# Designing a minibinder for a bacterial CBS domain protein

The target is a CBS domain-containing protein from bacteria, possibly one domain of a longer chain.

Target sequence: MKTVNDVMQHKLRGGASAEVFSIAPIASVYEAIEMMSDCHVGALPVMIDDKLVGIVSERDYARKVILKDKSSKQTRVSEIMTREVVTVTARDRVADCVDLMTNHHIRHLVVVEEGVVTGMLSLRDLFNEIIDEQSETIGQLEGYIRGGQ

The starting design is a helical minibinder of 92 residues: HETLEEFEAELGPKIKKLLKLAKREYKKYGMNQPLDPPEFEALLEKMAEEMAKEVMASDDEDLKELVQDPFFFEVLRIMVEVFQEEAAAQAQ

Here is the predicted structure of the unmutated complex.
Amino acid sequence: MKTVNDVMQHKLRGGASAEVFSIAPIASVYEAIEMMSDCHVGALPVMIDDKLVGIVSERDYARKVILKDKSSKQTRVSEIMTREVVTVTARDRVADCVDLMTNHHIRHLVVVEEGVVTGMLSLRDLFNEIIDEQSETIGQLEGYIRGGQ
Amino acid sequence: HETLEEFEAELGPKIKKLLKLAKREYKKYGMNQPLDPPEFEALLEKMAEEMAKEVMASDDEDLKELVQDPFFFEVLRIMVEVFQEEAAAQAQ
């Protein structure tokens, strides 16, 4: 059974930063998309000091700015962010996180431990963990079959 | 819930040009039912590649900028999701 902790540890082994990048609601969307691009993430927690107030994603940008032909420099994060943030903990199961994303029609979750934002999860992160588990299983079966020859 | 007509009504002018291209490209695949996630991603990758080739060969500087945007793939994903919802509604 894979958990959020397993995914987060795998991401760290893969070179992801342990630092949690966030953006202020008064920041421009331009700053947010620049940070997403530089950090290779599809979403950012929106925070005032240490308080989580929203989430802004590449989908928010695409749908509410690009598709509307608006200026990212003249649009604030607060104007496009999602205020109802779905959160999980390190102990939650990957399968339950996929269900949450499906049921809420979202592709990102914020990881919170004792009121503190500790990370982000993407649907891609979850599928990569599932795919890696399946690849390891296939490799073990292939090794067993070939070894018996 | 969101029809293609409703979606198109809220689009800016240069995005409407992109929508026309995406719709034409999507029709080449003749999809009448939802794809599973890996198949959907493969469709998006193929569409993005073919659309970018056509746009980059054109004189349309606005479309060239759009297809080179790092978030172009997400824009295309939204469009294809709308196409699939429209097709599913018509097939019931």

The site is largely helical. It mixes the target's nonpolar I33, A62, I66 and L67 and aromatic Y61 with its charged E58, R59, R63, D69 and R107. All structures and binding effects here are computed, not measured. Each mutant edits the running best, initially the starting design, and is compared with it.

## 1. Positions 7 and 74

What happens with F to W at position 7 and E to R at position 74? Predicted binding is reduced. Binder F7 rests against target L67, and binder E74 forms salt bridges with target R59 and R107. Arginine could repel both, but the mutant has no reliable pose to inspect.

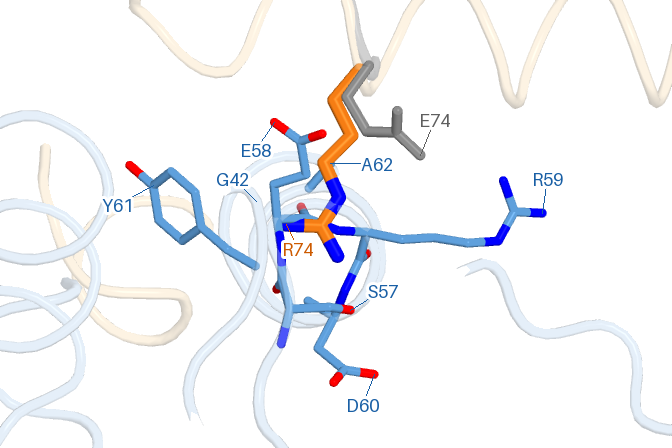
E to R at position 74, overlaid on the earlier pose near target E58 and R59, with the old side chain gray, the new one orange and target residues blue. Dashes in these pictures mark polar contacts in a single prediction; the discussion ignores those that don't recur across predictions.

## 2. Positions 2 and 71

How do E to R at position 2 and F to Y at position 71 fare? They reduce predicted binding, leaving the binder's placement uncertain. Binder E2 pairs with target R63, so reversing its charge may cost that attraction. Tyrosine also adds a hydroxyl where binder F71 meets target I33, E58 and Y61.

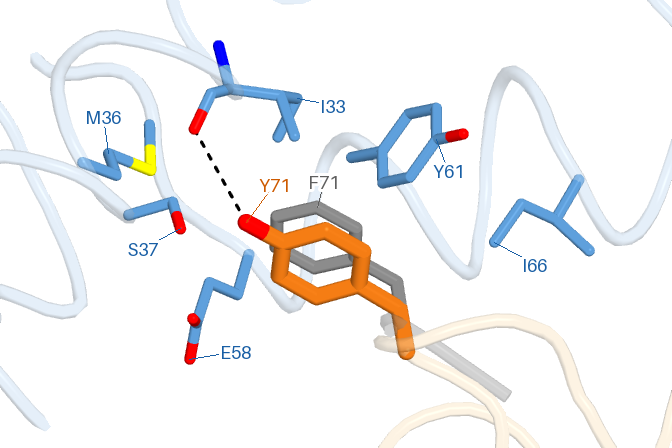
F to Y at position 71, with target I33, E58 and Y61.

## 3. Positions 71 and 74

What about F to V at position 71 with E to L at position 74? Predicted binding is reduced, and no dependable pose emerges. Valine shrinks the side chain facing target I33 and Y61, while leucine cannot form salt bridges with the target's arginines. Either could be responsible.

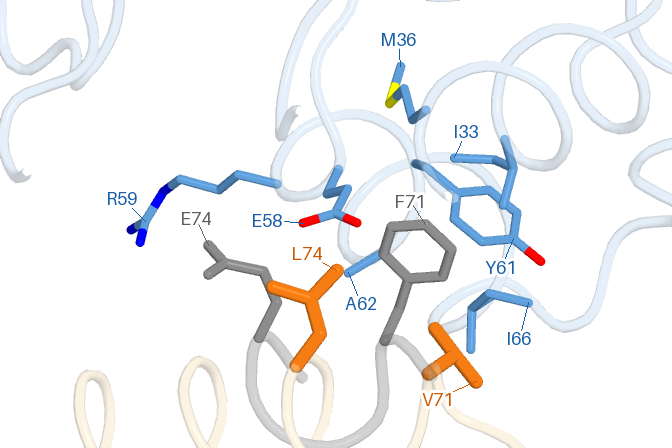
F to V at position 71 and E to L at position 74, with target I33, R59 and Y61.

## 4. Positions 2 and 77

Does E to R at position 2 help alongside R to H at position 77? No, predicted binding is reduced. Histidine might ease repulsion between binder R77 and target R107, but the binder again gives up its acid beside target R63. With the pose unresolved, both effects are conjecture.

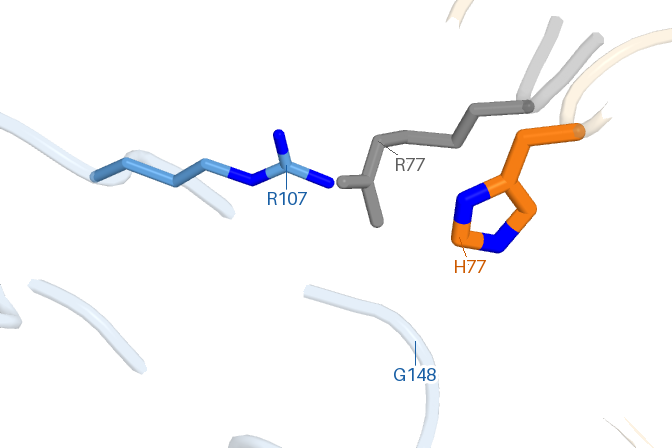
R to H at position 77, with target R107.

## 5. Positions 74 and 78

What follows from E to W at position 74 and I to Y at position 78? The pair reduces predicted binding and yields no trustworthy pose. Binder I78 nestles among target R59, A62, R63 and L67. Large rings may crowd this surface, and tryptophan forfeits the charge of binder E74.

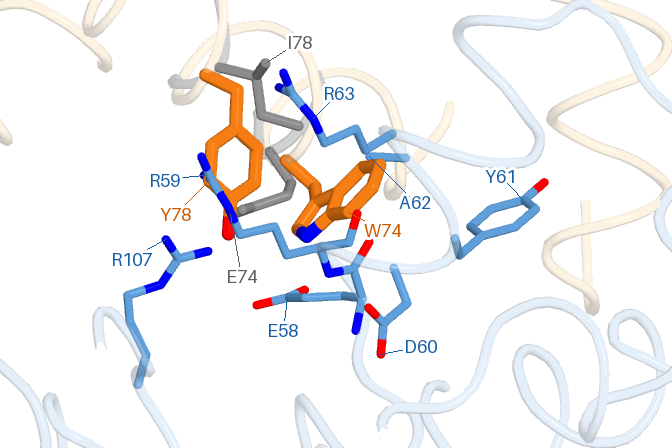
E to W at position 74 and I to Y at position 78, overlaid on the earlier pose near target R59, A62 and R63.

## 6. Position 12

What does G to S at position 12 do? Predicted binding is greatly improved. The loop glycine makes a backbone hydrogen bond with target L67, whereas serine touches and hydrogen bonds to target D69, plausibly because a small hydroxyl suits that carboxylate. The binder's own D69 also gains a hydrogen bond to target Y61. This mutant becomes the running best.

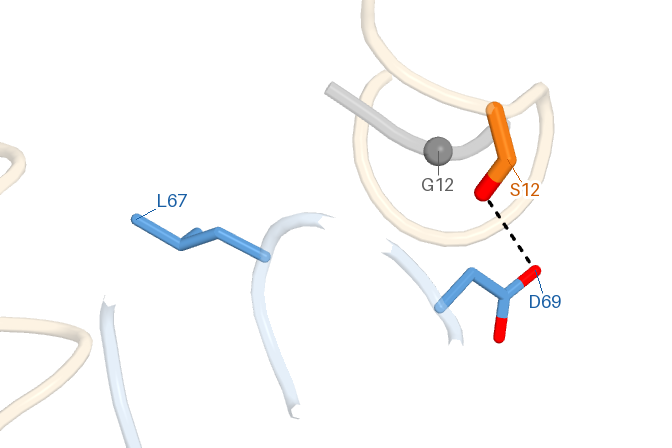
G to S at position 12, with target L67 and D69.

## 7. Position 78

How does the design respond to I to E at position 78? With sharply reduced predicted binding and no credible pose. Although target R59 and R63 are close, isoleucine also covers target A62 and L67, and a charge probably sits poorly against that nonpolar surface.

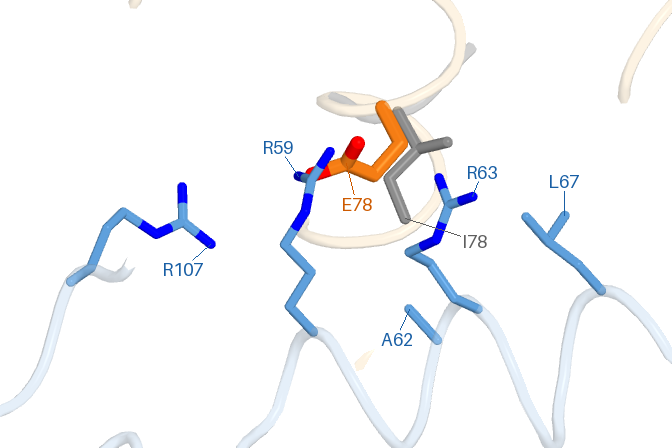
I to E at position 78, overlaid on the earlier pose near target R59, A62, R63 and L67.

## 8. Positions 7 and 81

What if F to R at position 7 joins E to N at position 81? Predicted binding is greatly reduced, with the pose in doubt. Arginine replaces a ring against target L67, and asparagine removes the charge paired with target R59. Their costs cannot be separated.

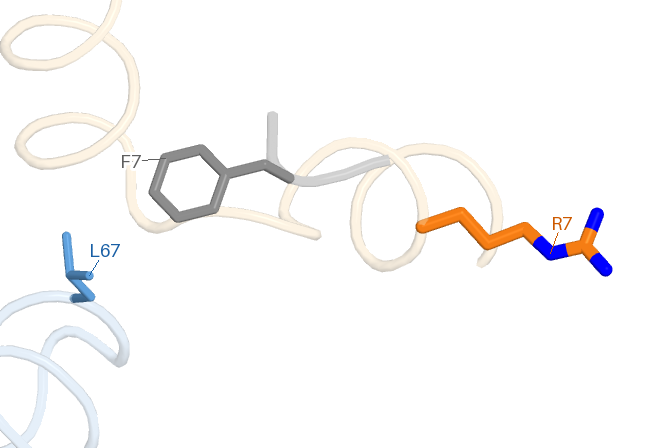
F to R at position 7, overlaid on the earlier pose near target L67.

## 9. Positions 7 and 71

Where do F to M at position 7 and F to D at position 71 lead? To much reduced predicted binding and no settled placement. Methionine may fit target L67 less snugly than the ring, and aspartate could be repelled by target E58.

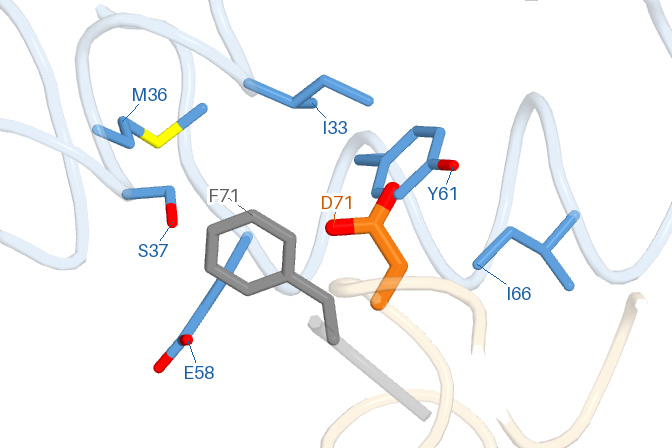
F to D at position 71, overlaid on the earlier pose near target I33, E58 and Y61.

## 10. Positions 37 and 42

Do P to T at position 37 and A to K at position 42 matter? Together they improve predicted binding. Neither position touches the target consistently, before or after. However, binder D36 now meets target L123, and binder E41 forms a salt bridge with target R124, suggesting an indirect effect on the local backbone. Both edits join the running best.

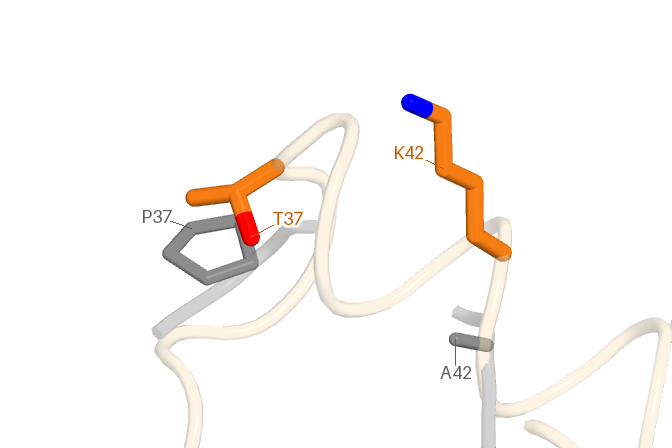
P to T at position 37 and A to K at position 42, with no target residue close enough to draw.

## 11. Position 77

What is the effect of R to K at position 77? Predicted binding is reduced. Binder R77 lies against target R107 despite their like charges, while lysine makes no lasting contact. Arginines can stack their flat ends, which may explain the preference. Binder L11 gains contact with target L67, apparently without compensating.

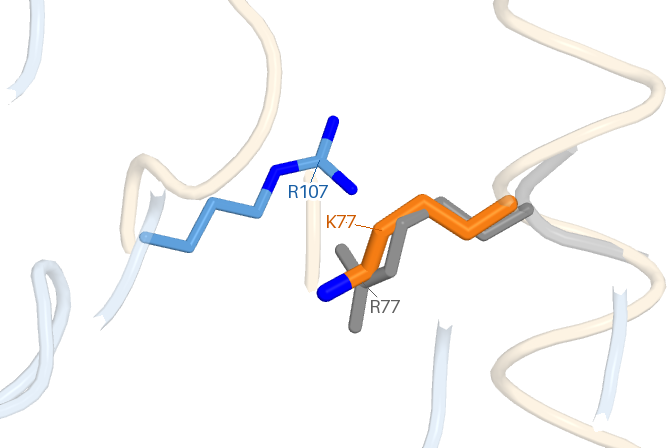
R to K at position 77, with target R107.

## 12. Positions 15 and 71

What comes of I to N at position 15 and F to G at position 71? Predicted binding is improved. Binder I15 only grazes target I66 and L67, but asparagine hydrogen bonds to the backbone of that I66. Glycine gives up the ring's packing against target I33, M36, E58 and Y61, merely brushing the surface, while binder P70 now meets target I33. Binder K14 loses its salt bridge with target D69. Neither edit can be credited alone, and both enter the running best.

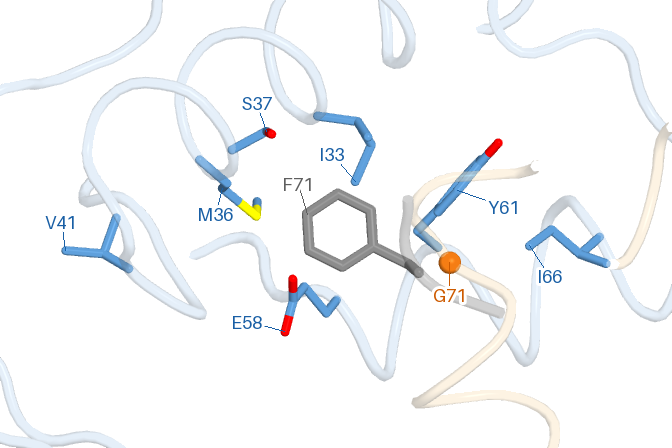
F to G at position 71, with target I33, M36, E58 and Y61.

## 13. Positions 7 and 74

How about F to Y at position 7 with E to R at position 74? Predicted binding is heavily reduced, and the pose becomes unreliable. Tyrosine adds polarity near target L67, and arginine again confronts target R59 and R107 with their own charge.

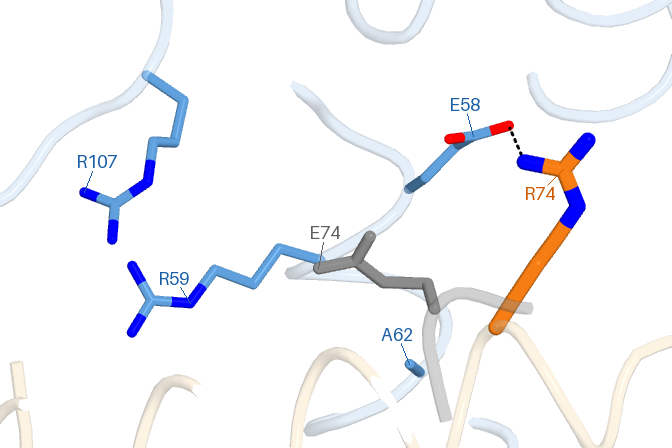
E to R at position 74, with target E58, R59, A62 and R107.

## 14. Position 78

Does I to V at position 78 make a difference? Predicted binding is essentially unchanged. Valine keeps only the contact with target R63, and binder E74 loses its salt bridge with target R59. New contacts may offset this: binder L11 meets target L67, and binder N15 hydrogen bonds to target D69. The running best keeps isoleucine.

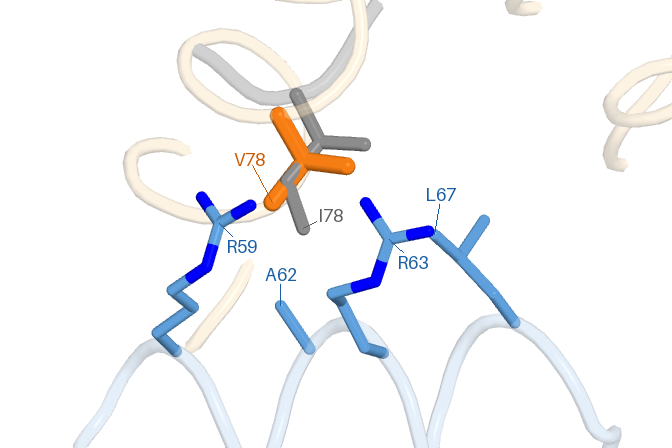
I to V at position 78, with target R59, A62, R63 and L67.

## 15. Positions 69 and 78

What do D to M at position 69 and I to D at position 78 bring? A large reduction in predicted binding. Methionine drops the hydrogen bond to target Y61 and only skims target I66. Aspartate forms salt bridges with target R59 and R63 but abandons target A62 and L67. Binder N15 and P70 lose their holds too, and fresh contacts from binder F7, L11 and T37 seem insufficient.

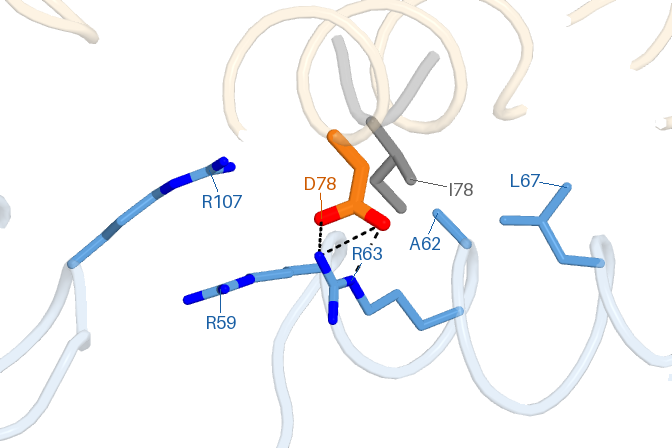
I to D at position 78, with target R59, A62, R63 and L67.

## 16. Position 74

How does E to Y at position 74 turn out? Predicted binding is greatly reduced. Tyrosine still touches target E58 but loses target A62 and the salt bridges with target R59 and R107. Those attractions appear to outweigh the glutamate's repulsion from target E58.

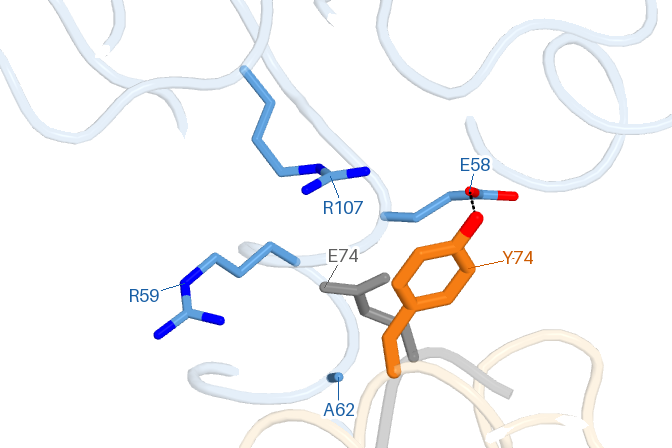
E to Y at position 74, with target E58, R59, A62 and R107.

## What this target wants

The best design overall is mutant 12, with a confidently modelled interface and greatly improved predicted binding over the start. It carries S12, N15, T37, K42 and G71.

Final sequence: HETLEEFEAELSPKNKKLLKLAKREYKKYGMNQPLDTPEFEKLLEKMAEEMAKEVMASDDEDLKELVQDPGFFEVLRIMVEVFQEEAAAQAQ

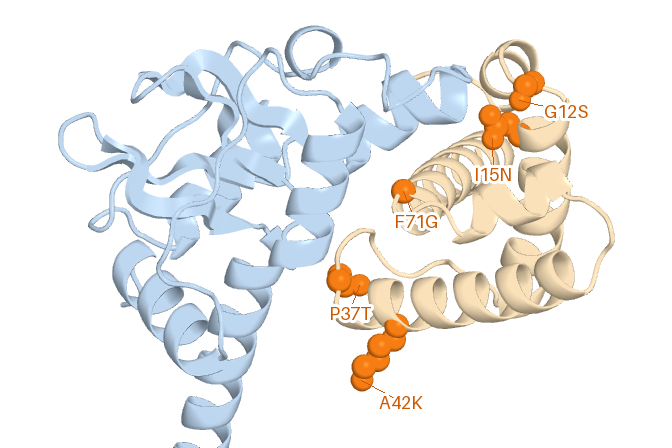
The final complex, with the target pale blue, the binder pale orange and side chains that differ from the start as orange spheres.

The predictions favor acids facing the target's arginines, most clearly binder E74 against target R59 and R107. Binder E2, D36, E41 and E81 follow the same pattern, though none is tested alone. At binder position 77, arginine is preferred to lysine.

They also favor nonpolar side chains over target A62, I66 and L67, supplied by binder F7, V75 and I78, with valine tolerated at 78. Small polar residues provide hydrogen bonds: binder S12 to target D69, binder N15 to the backbone of target I66, and binder D69 to target Y61. Binder position 71 can do without its ring, at least alongside N15, with binder P70 covering target I33.

The predictions argue against removing the acid at binder position 74 or placing one at 78. Replacing binder F7 or reversing the charge of binder E2 also looks unfavorable, although that evidence comes only from paired edits.